# Editing a nanobody against a DUF86 domain-containing protein

A methionine on one of the target's helices lies against three residues of the starting nanobody's CDR2, in a largely helical site rich in leucine and valine. The target is a DUF86 domain-containing protein from Schaalia cardiffensis. Every structure and binding effect described here is a computational prediction, not a measurement.

Target sequence: MTRESVSVEELIAALNELKAQVEWIVERGHGAFVASTSEAGVLQLAASHAVIRLQAIIEDFPEGFTQNNSDLPFPLVRGMRNRMAHGYHEIDPQILWRTAERDLPDLIESLLHHLDSSQ

Starting nanobody: EVQLVESGGGLVQPGGSLRLSCTASGMGFTIIGMGWYRQAPGNQRELAATIFLGVITAYADSVKGRFTISRDKNTVYLQMNSLKPEDTAVYYCHLVAISSGGRLRQYWGQGTQVTVSS

Predicted starting complex, target first:
């Protein structure tokens, strides 16, 4: 498949896959996530990557869809498209845990809801 | 009902520094993005700096290396160093949040004037 367009069905599938991955990370527990262990390091990298992946999924939303959902922050996300920082390895694990445990799932669910409403 | 309380603007000489802050308050919201847009007279509002999901920062090219955005809980800070006359603008706190009911919404502060002049 080329990257010229992504169907709504493909976006929904990507969001559900990401949701499951984030849920798995969170299921390991706060203690495992913030510890000074190799396991914590891997969990933190996975959570960081999940944030990056979500931003990429949002950037694939079709322009017609984004215009029909004027409440979505797509101008903000598109403004960040070429400005994403690399080097998330220095992020405070406590901040990253809250992102994975609450902010990411909440945003994923809100995006899924918007995609359902457009159909 | 989310409220944004901004502070920190003012008049400063070129080369000076200012620190803006903005606190989001209310019940039942999840912060997705917080940051600052700016608008000079006669121009469109443009992104200055933002922090997404508490972990990804983005800056306008014109402010990279001089401005630093950070977030502590519901408060976002913009440290502005080495200020130039072209940084003169009204700076608006910008919040993207999920409100009660699960809907993404944008919120804007009232704006604070930053003036860089000798």
């Amino acid at each position: 498949m080329t990257r010229e367009s992504v169907s709504v069905e493909e976006l929904i599938a990507a969001l559900n896959e990401l949701k499951a991955q984030v849920e798995w990370i969170v299921e390991r527990g706060h203690g495992a996530f913030v510890a000074s262990t190799s396991e914590a390091g891997v969990l933190q990298l996975a959570a960081s990557h999940a944030v990056i992946r979500l931003q990429a999924i949002i950037e694939d939303f079709p322009e017609g869809f984004t215009q029909n959902n004027s409440d979505l922050p797509f101008p903000l996300v598109r403004g960040m498209r070429n400005r994403m920082a690399h080097g998330y390895h220095e992020i405070d694990p406590q901040i990253l845990w809250r992102t994975a445990e609450r902010d990411l799932p909440d945003l994923i669910e809100s995006l899924l809801h918007h995609l359902d409403s457009s159909q | 009902e989310v409220q944004l309380v901004e502070s920190g603007g003012g008049l400063v000489q070129p080369g000076g520094s200012l620190r803006l802050s903005c606190t989001a308050s209310g019940m039942g919201f999840t912060i997705i993005g917080m940051g600052w847009y700016r608008q000079a007279p006669g121009n469109q509002r443009e992104l200055a700096a933002t922090i997404f999901l508490g972990v990804i920062t983005a800056y306008a090219d014109s402010v990279k290396g001089r401005f630093t955005i950070s977030r502590d809980k519901n408060t976002v800070y913009l440290q502005m160093n080495s200020l130039k006359p072209e940084d003169t603008a009204v700076y608006y706190c910008h919040l993207v949040a999920i409100s009660s009911g699960g809907r993404l919404r944008q919120y804007w502060g009232q704006g604070t004037q930053v003036t860089v002049s000798s």

Numbering is sequential along each chain and follows no antibody scheme. At the outset, CDR1 meets the target's Asp103, Asp106 and Leu107, CDR2 covers its Val51, Leu76 and Met80, and CDR3 reaches its Leu72, Pro73 and Ser110. Each step edits the nanobody and is compared with the incumbent, the best design so far.

## Step 1: F29R and G102V

With F29R in CDR1 and G102V in CDR3, predicted affinity increases. The binder's Phe29 has no steady contact, whereas arginine forms a salt bridge with the target's Asp106, despite the like charge of the target's Arg102 nearby. Valine keeps glycine's backbone hydrogen bond to the target's Ser110 and adds packing against its His113. Either gain could be responsible, and both edits enter the incumbent.

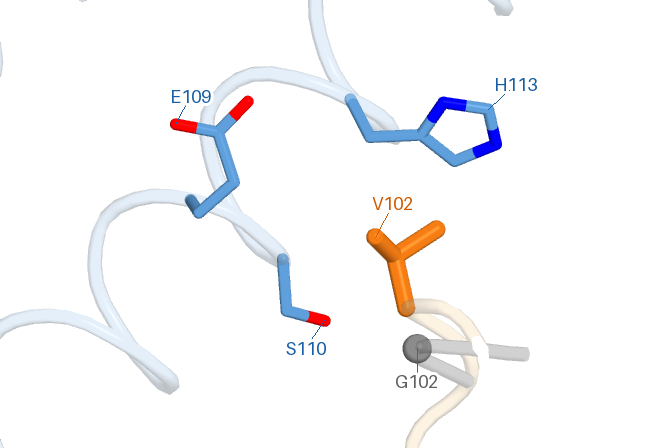
G102V beside the target's Glu109, Ser110 and His113, with the old side chain gray, the new one orange and target residues blue. Only one of the repeated predictions is pictured each time, with dashes for its possible hydrogen bonds; a bond that most other predictions lack is treated as absent in the text.

## Step 2: R29G, Y59P and I98H

The edits R29G, Y59P and I98H make the modelled interface deteriorate sharply, and no reliable pose emerges. Glycine cannot bridge to the target's Asp106, and histidine replaces a CDR3 isoleucine that packs on that same residue. Proline, lacking an amide hydrogen, might disturb CDR2's backbone bond to the target's Arg83.

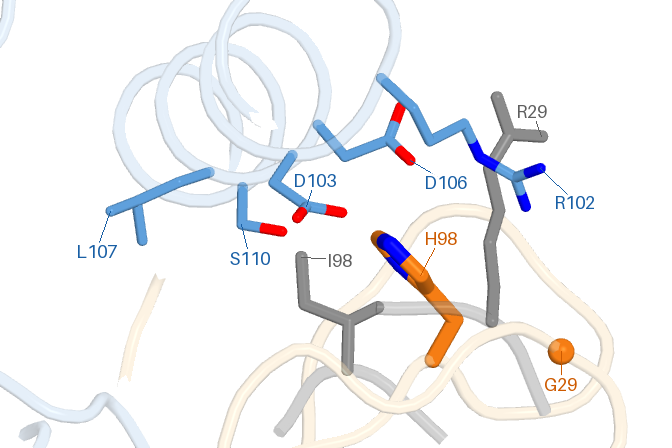
I98H and R29G near the target's Arg102, Asp106 and Leu107.

## Step 3: I32Y, T50I and L53A

After I32Y, T50I and L53A, predicted affinity decreases greatly, with no dependable binding position. In the incumbent, the binder's Ile32 and Leu53 both touch the target's Leu107, and its Thr50 touches Leu76. Tyrosine may crowd this hydrophobic patch while alanine underfills it, but the edits cannot be separated.

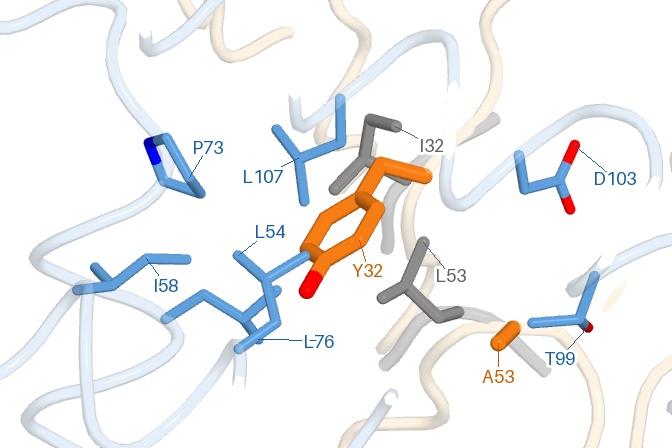
I32Y and L53A, laid onto the earlier pose, near the target's Leu76, Asp103 and Leu107.

## Step 4: F52M, G54E and V55A

CDR2 receives F52M, G54E and V55A, and the modelled interface deteriorates. The pose shifts. Methionine keeps the target's Leu76 and Met80 but loses phenylalanine's contacts with Val51, Val77 and Leu107, while alanine holds only the target's Ile91. Glutamate gains a salt bridge to the target's Arg98, though close to its Asp103. The lost hydrophobic packing plausibly outweighs the new charge pair.

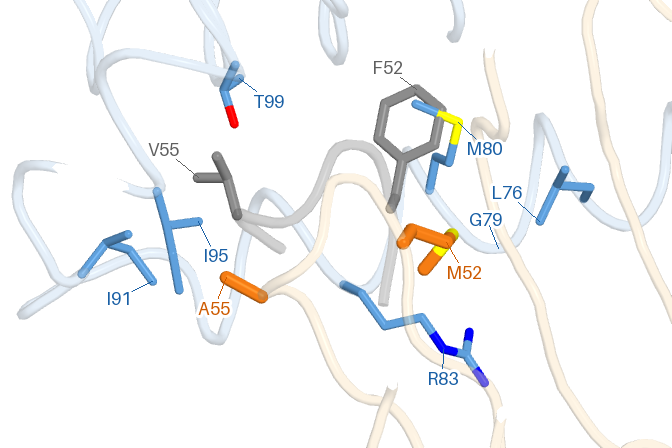
F52M and V55A among the target's Leu76, Met80 and Ile91.

## Step 5: F52Y and L53F

Predicted affinity decreases steeply with F52Y and L53F. The pose moves, and tyrosine retains only the target's Met80 from the broad patch that the binder's Phe52 covers. The new phenylalanine keeps leucine's partners and adds the target's Thr99 and Leu104. A hydroxyl may be unwelcome on this nonpolar surface, or the neighbouring ring may displace the loop.

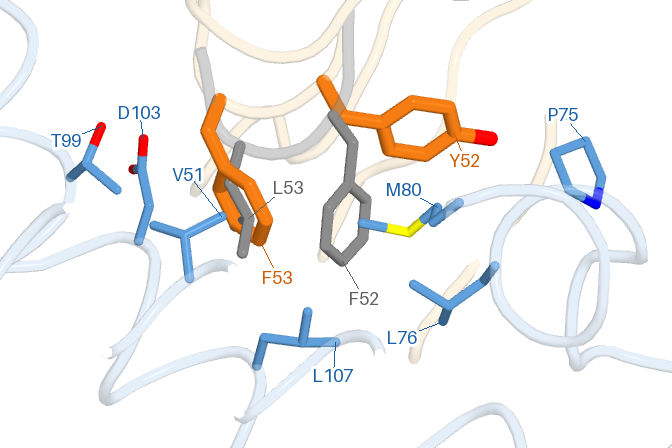
L53F and F52Y with the target's Val51, Met80 and Leu107.

## Step 6: L53K and V102I

Combining L53K with V102I makes the modelled interface deteriorate severely, leaving the pose uncertain. Lysine puts a charge where leucine rests on the target's Val51 and Leu107, a likely cost even with the target's Asp103 nearby. Isoleucine only modestly enlarges the CDR3 valine beside the target's His113.

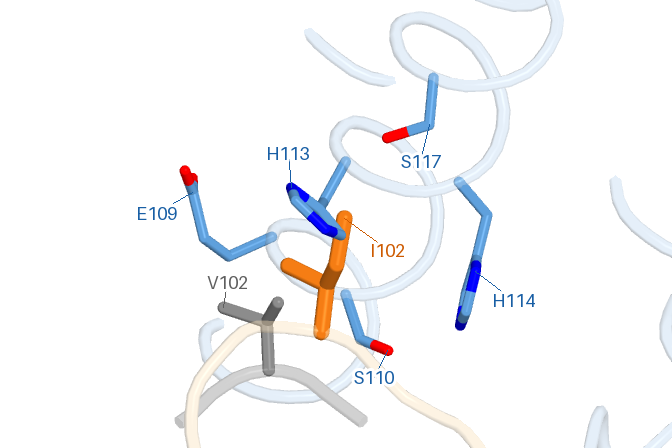
V102I, laid onto the earlier pose, near the target's Ser110, His113 and His114.

## Step 7: T50I and V102I

When T50I accompanies V102I, predicted affinity decreases. The binder's Ile50 packs on the target's Leu76 as threonine does, and its Ile102 keeps valine's contacts while adding packing on the target's Glu109 and Ser110. These contacts do not explain the decline. Since both edits permit a pose here, their companions are the likelier causes of the lost poses in steps 3 and 6.

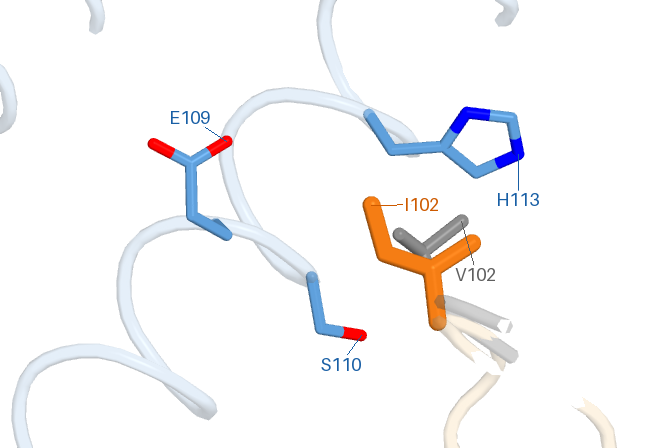
V102I beside the target's Glu109, Ser110 and His113.

## Step 8: I32H and V102S

I32H and V102S bring a large decrease in predicted affinity, and the nanobody cannot be placed reliably. Both exchange a hydrophobic side chain for a polar one. Histidine probably suits the target's Leu107 less well than isoleucine, and serine offers less surface to its His113.

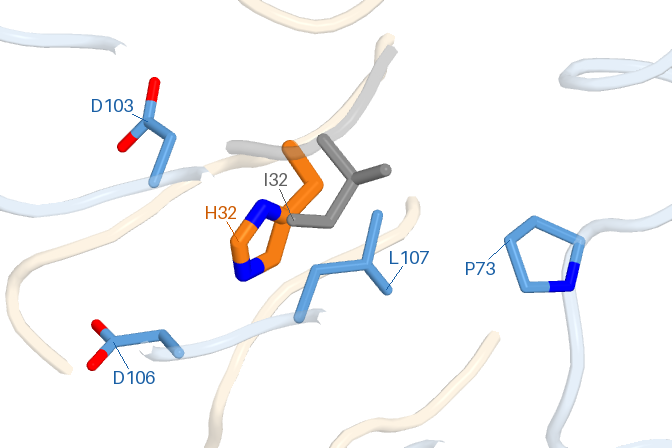
I32H near the target's Pro73, Asp106 and Leu107.

## Step 9: I31R and L53W

Under I31R and L53W, the modelled interface deteriorates drastically and yields no trustworthy pose. The binder's Ile31 only grazes the target's Asp103, so little direct contact is at stake there. Tryptophan may be too bulky for leucine's place against the target's Val51 and Leu107, although an effect of arginine on CDR1 remains possible.

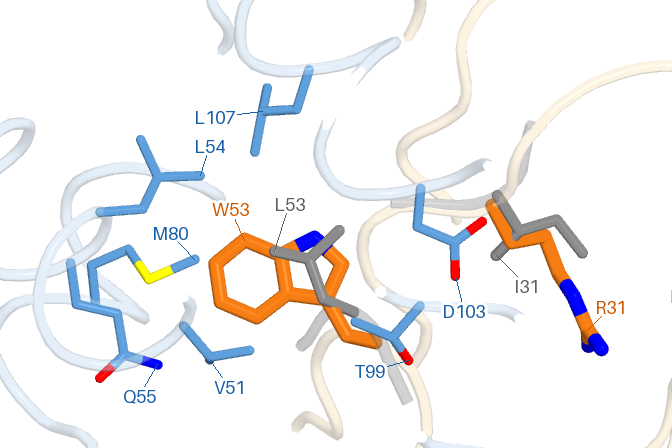
L53W and I31R near the target's Val51, Asp103 and Leu107.

## Step 10: F52E and I98L

Predicted affinity decreases heavily after F52E and I98L, with no settled pose. Glutamate brings a carboxylate to the target's Val51, Leu76, Val77, Met80 and Leu107, none of whose side chains can compensate a charge. That seems a greater disturbance than moving a methyl branch beside the target's Asp106.

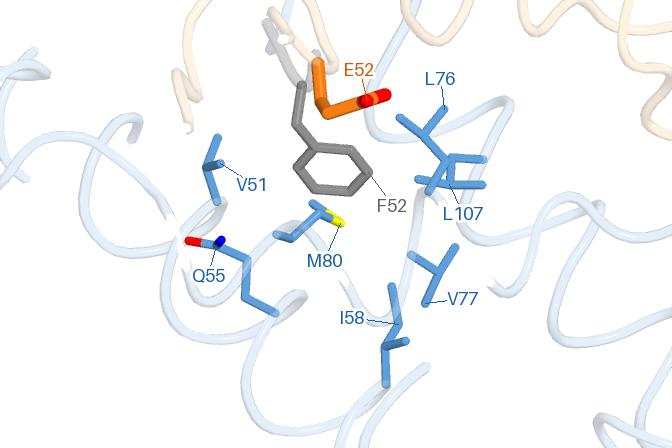
F52E among the target's Val51, Val77, Met80 and Leu107.

## Step 11: V96F and R105N

With V96F and R105N in CDR3, predicted affinity is essentially unchanged. Phenylalanine extends valine's contact with the target's Pro73 to Asp71 and Leu72, while asparagine gives up arginine's salt bridge to that aspartate. Gain and loss may cancel, or both may be minor. The incumbent from step 1 stays.

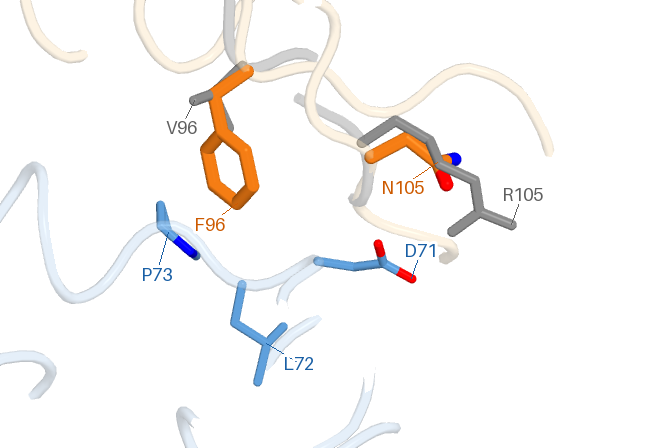
V96F and R105N beside the target's Asp71, Leu72 and Pro73.

## Step 12: I56E and L104F

The pair I56E and L104F makes the modelled interface deteriorate markedly. In CDR3, phenylalanine keeps leucine's contacts and adds the target's Asp71, Leu111 and His114. In CDR2, glutamate loses the target's Met80 and sits against its Val51 and Ile52. A charge on this hydrophobic surface is the more plausible liability.

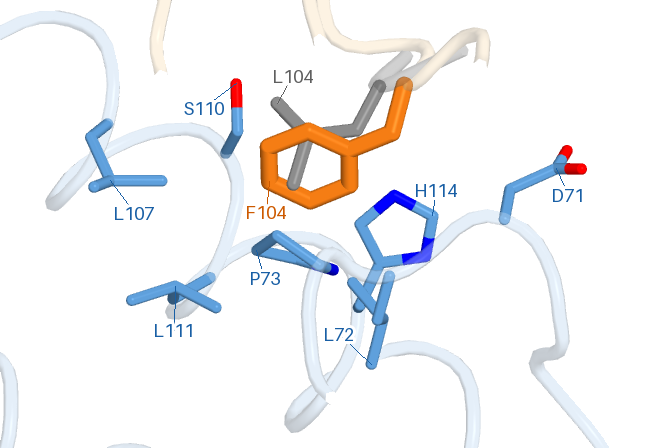
L104F among the target's Leu72, Leu107, Leu111 and His114.

## Step 13: R29F, R103G and L104I

Following R29F, R103G and L104I, predicted affinity decreases. Restoring phenylalanine removes the salt bridge to the target's Asp106, while glycine replaces an arginine that scarcely reaches its His114. Isoleucine gains the target's Asp71 but loses Leu107, and the binder's Val102 lets go of the target's Ser110 and His113. Both CDR1 and CDR3 may therefore contribute.

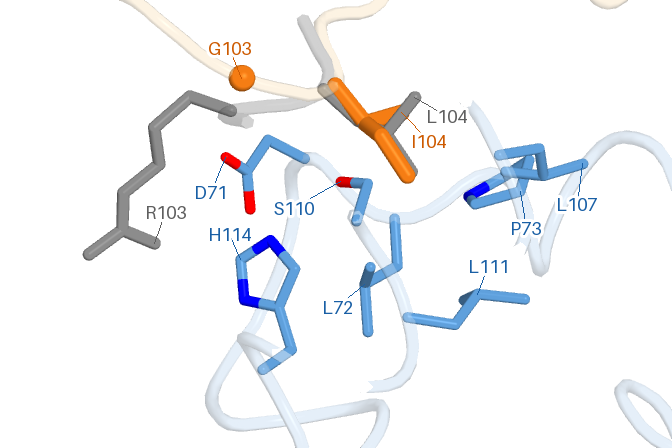
L104I and R103G near the target's Leu72, Leu107 and His114.

## Step 14: R29E, A58Y and V96Y

The modelled interface deteriorates with R29E, A58Y and V96Y. The binder's Tyr58 and Tyr96 add packing and hydrogen-bond to the target's backbone at Gly79 and Leu72, respectively. However, glutamate cannot pair with the target's Asp106, and the binder's Arg105 loses its bridge to Asp71. The new contacts apparently fail to repay these losses.

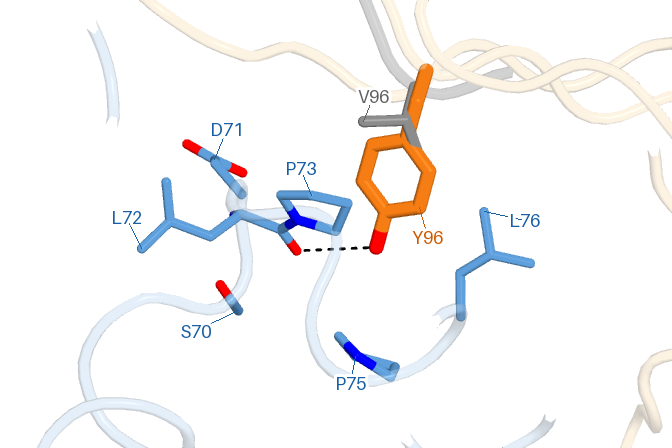
V96Y beside the target's Leu72, Pro73 and Leu76.

## Step 15: G33T, V96A and L104W

With G33T, V96A and L104W, the modelled interface improves. Threonine packs on the target's Leu76, which glycine hardly reaches, and alanine retains valine's contact with Pro73. Tryptophan gives up that proline but adds the target's Asp71, Phe74, Leu111 and His114, plus a hydrogen bond to Ser110. Its broad ring and NH group appear to suit this partly polar surface, perhaps with room supplied by the smaller alanine. All three edits join the incumbent, with the credit undivided.

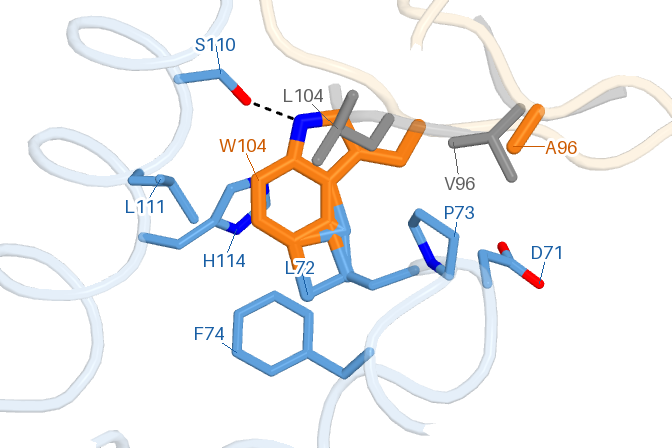
L104W and V96A among the target's Pro73, Phe74, Ser110 and His114.

## Step 16: G28Q and T33E

G28Q and T33E in CDR1 decrease predicted affinity substantially. Glutamine merely brushes the target's Arg102. Glutamate forms a salt bridge with the target's Arg83 but still lies on Leu76, and the binder's Thr50 and Ile56 lose the target's Leu76 and Met80, respectively. The charge may disrupt the hydrophobic centre, or CDR1 may miss its flexible glycine.

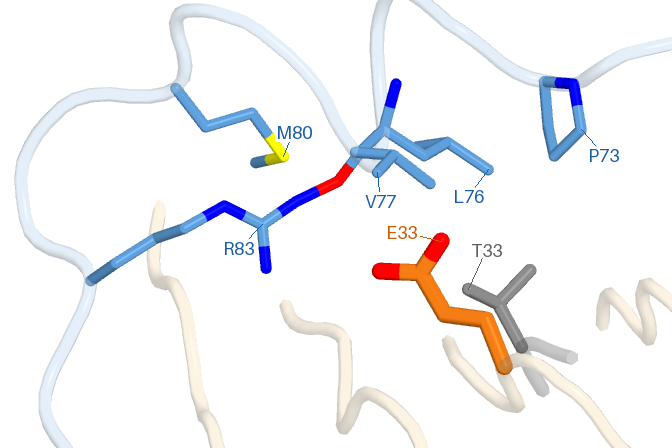
T33E near the target's Leu76, Met80 and Arg83.

## Step 17: G54E and Y59K

After G54E and Y59K in CDR2, predicted affinity increases. Where glycine makes only a glancing contact, glutamate packs on the target's Ile95 and forms a salt bridge with its Arg98. Lysine turns tyrosine's marginal contact with the target's Arg83 into a hydrogen bond between backbones, although two backbone bonds elsewhere lapse. Both edits are carried forward. G54E also appears in step 4, which suggests that the accompanying edits cause the decline there.

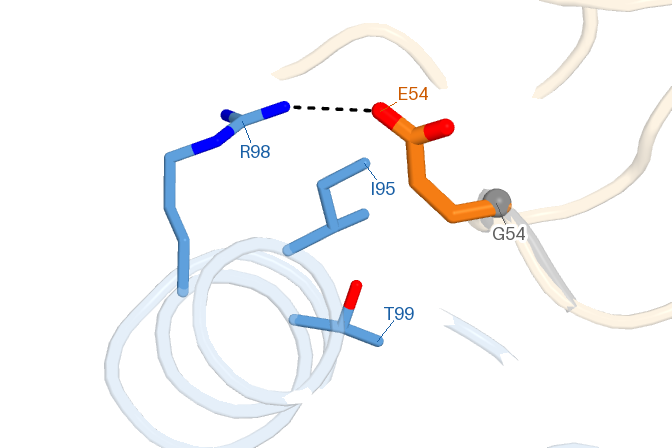
G54E beside the target's Ile95, Arg98 and Thr99.

## Step 18: V55N and T57L

The CDR2 edits V55N and T57L make the modelled interface deteriorate sharply. Asparagine keeps the target's Val51 but loses valine's contacts with Ser48 and Ile91. With leucine replacing threonine, the backbone hydrogen bond to the target's Ala85 disappears. Reduced packing and an altered backbone position could both contribute.

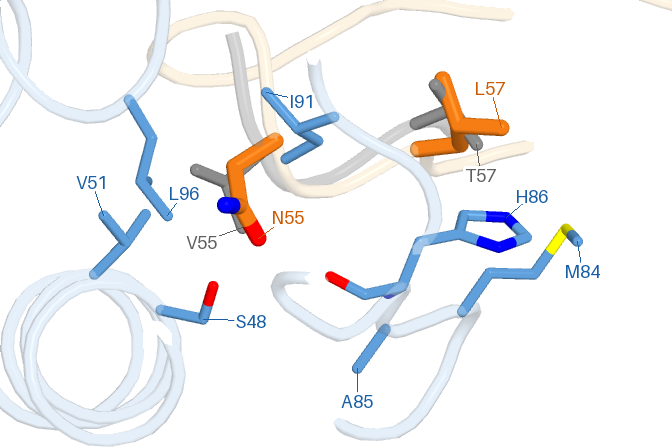
V55N and T57L near the target's Val51, Ala85 and Ile91.

## The design with F29R, G33T, G54E, Y59K, V96A, G102V and L104W

The incumbent from step 17 is the best design overall. Its modelled interface is confidently placed, and its predicted affinity is far above that of the start.

Final sequence: EVQLVESGGGLVQPGGSLRLSCTASGMGRTIITMGWYRQAPGNQRELAATIFLEVITAKADSVKGRFTISRDKNTVYLQMNSLKPEDTAVYYCHLAAISSGVRWRQYWGQGTQVTVSS

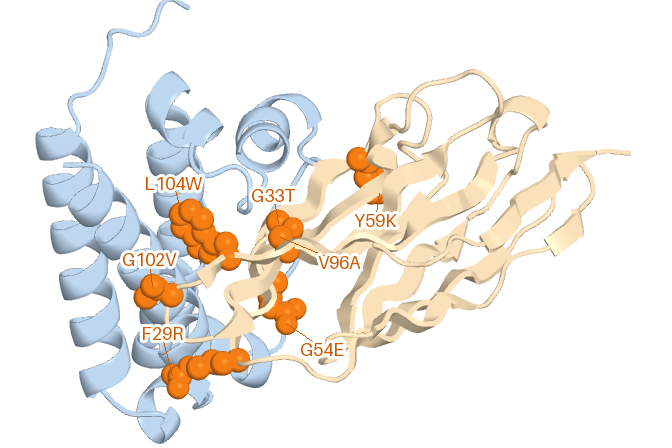
The whole final complex, with the target pale blue, the binder pale orange and side chains that differ from the start as orange spheres.

## What this target wants from a binder

Because the edits come in groups, preferences at single positions are inferences. The predictions favor a closely fitted hydrophobic centre: the binder's Ile32, Phe52, Leu53, Val55 and Ile56 covering the target's Val51, Met80, Ile91 and Leu107. Every variant that alters one of these five lowers predicted affinity, whether the replacement is smaller, larger or more polar.

Around this centre, the predictions favor threonines at binder positions 33 and 50 against the target's Leu76, and CDR2 backbone bonds to its Arg83 and Ala85. In CDR3, they favor Trp104 against the target's Phe74, Ser110, Leu111 and His114, accompanied by a small Ala96 and by Val102 on the target's His113.

Charges appear most useful at the rim, with the binder's Arg29 facing the target's Asp106 and its Glu54 facing the target's Arg98. The predictions argue against placing charge on the hydrophobic patch, even with a salt bridge in reach, and against adding peripheral contacts at the expense of central packing.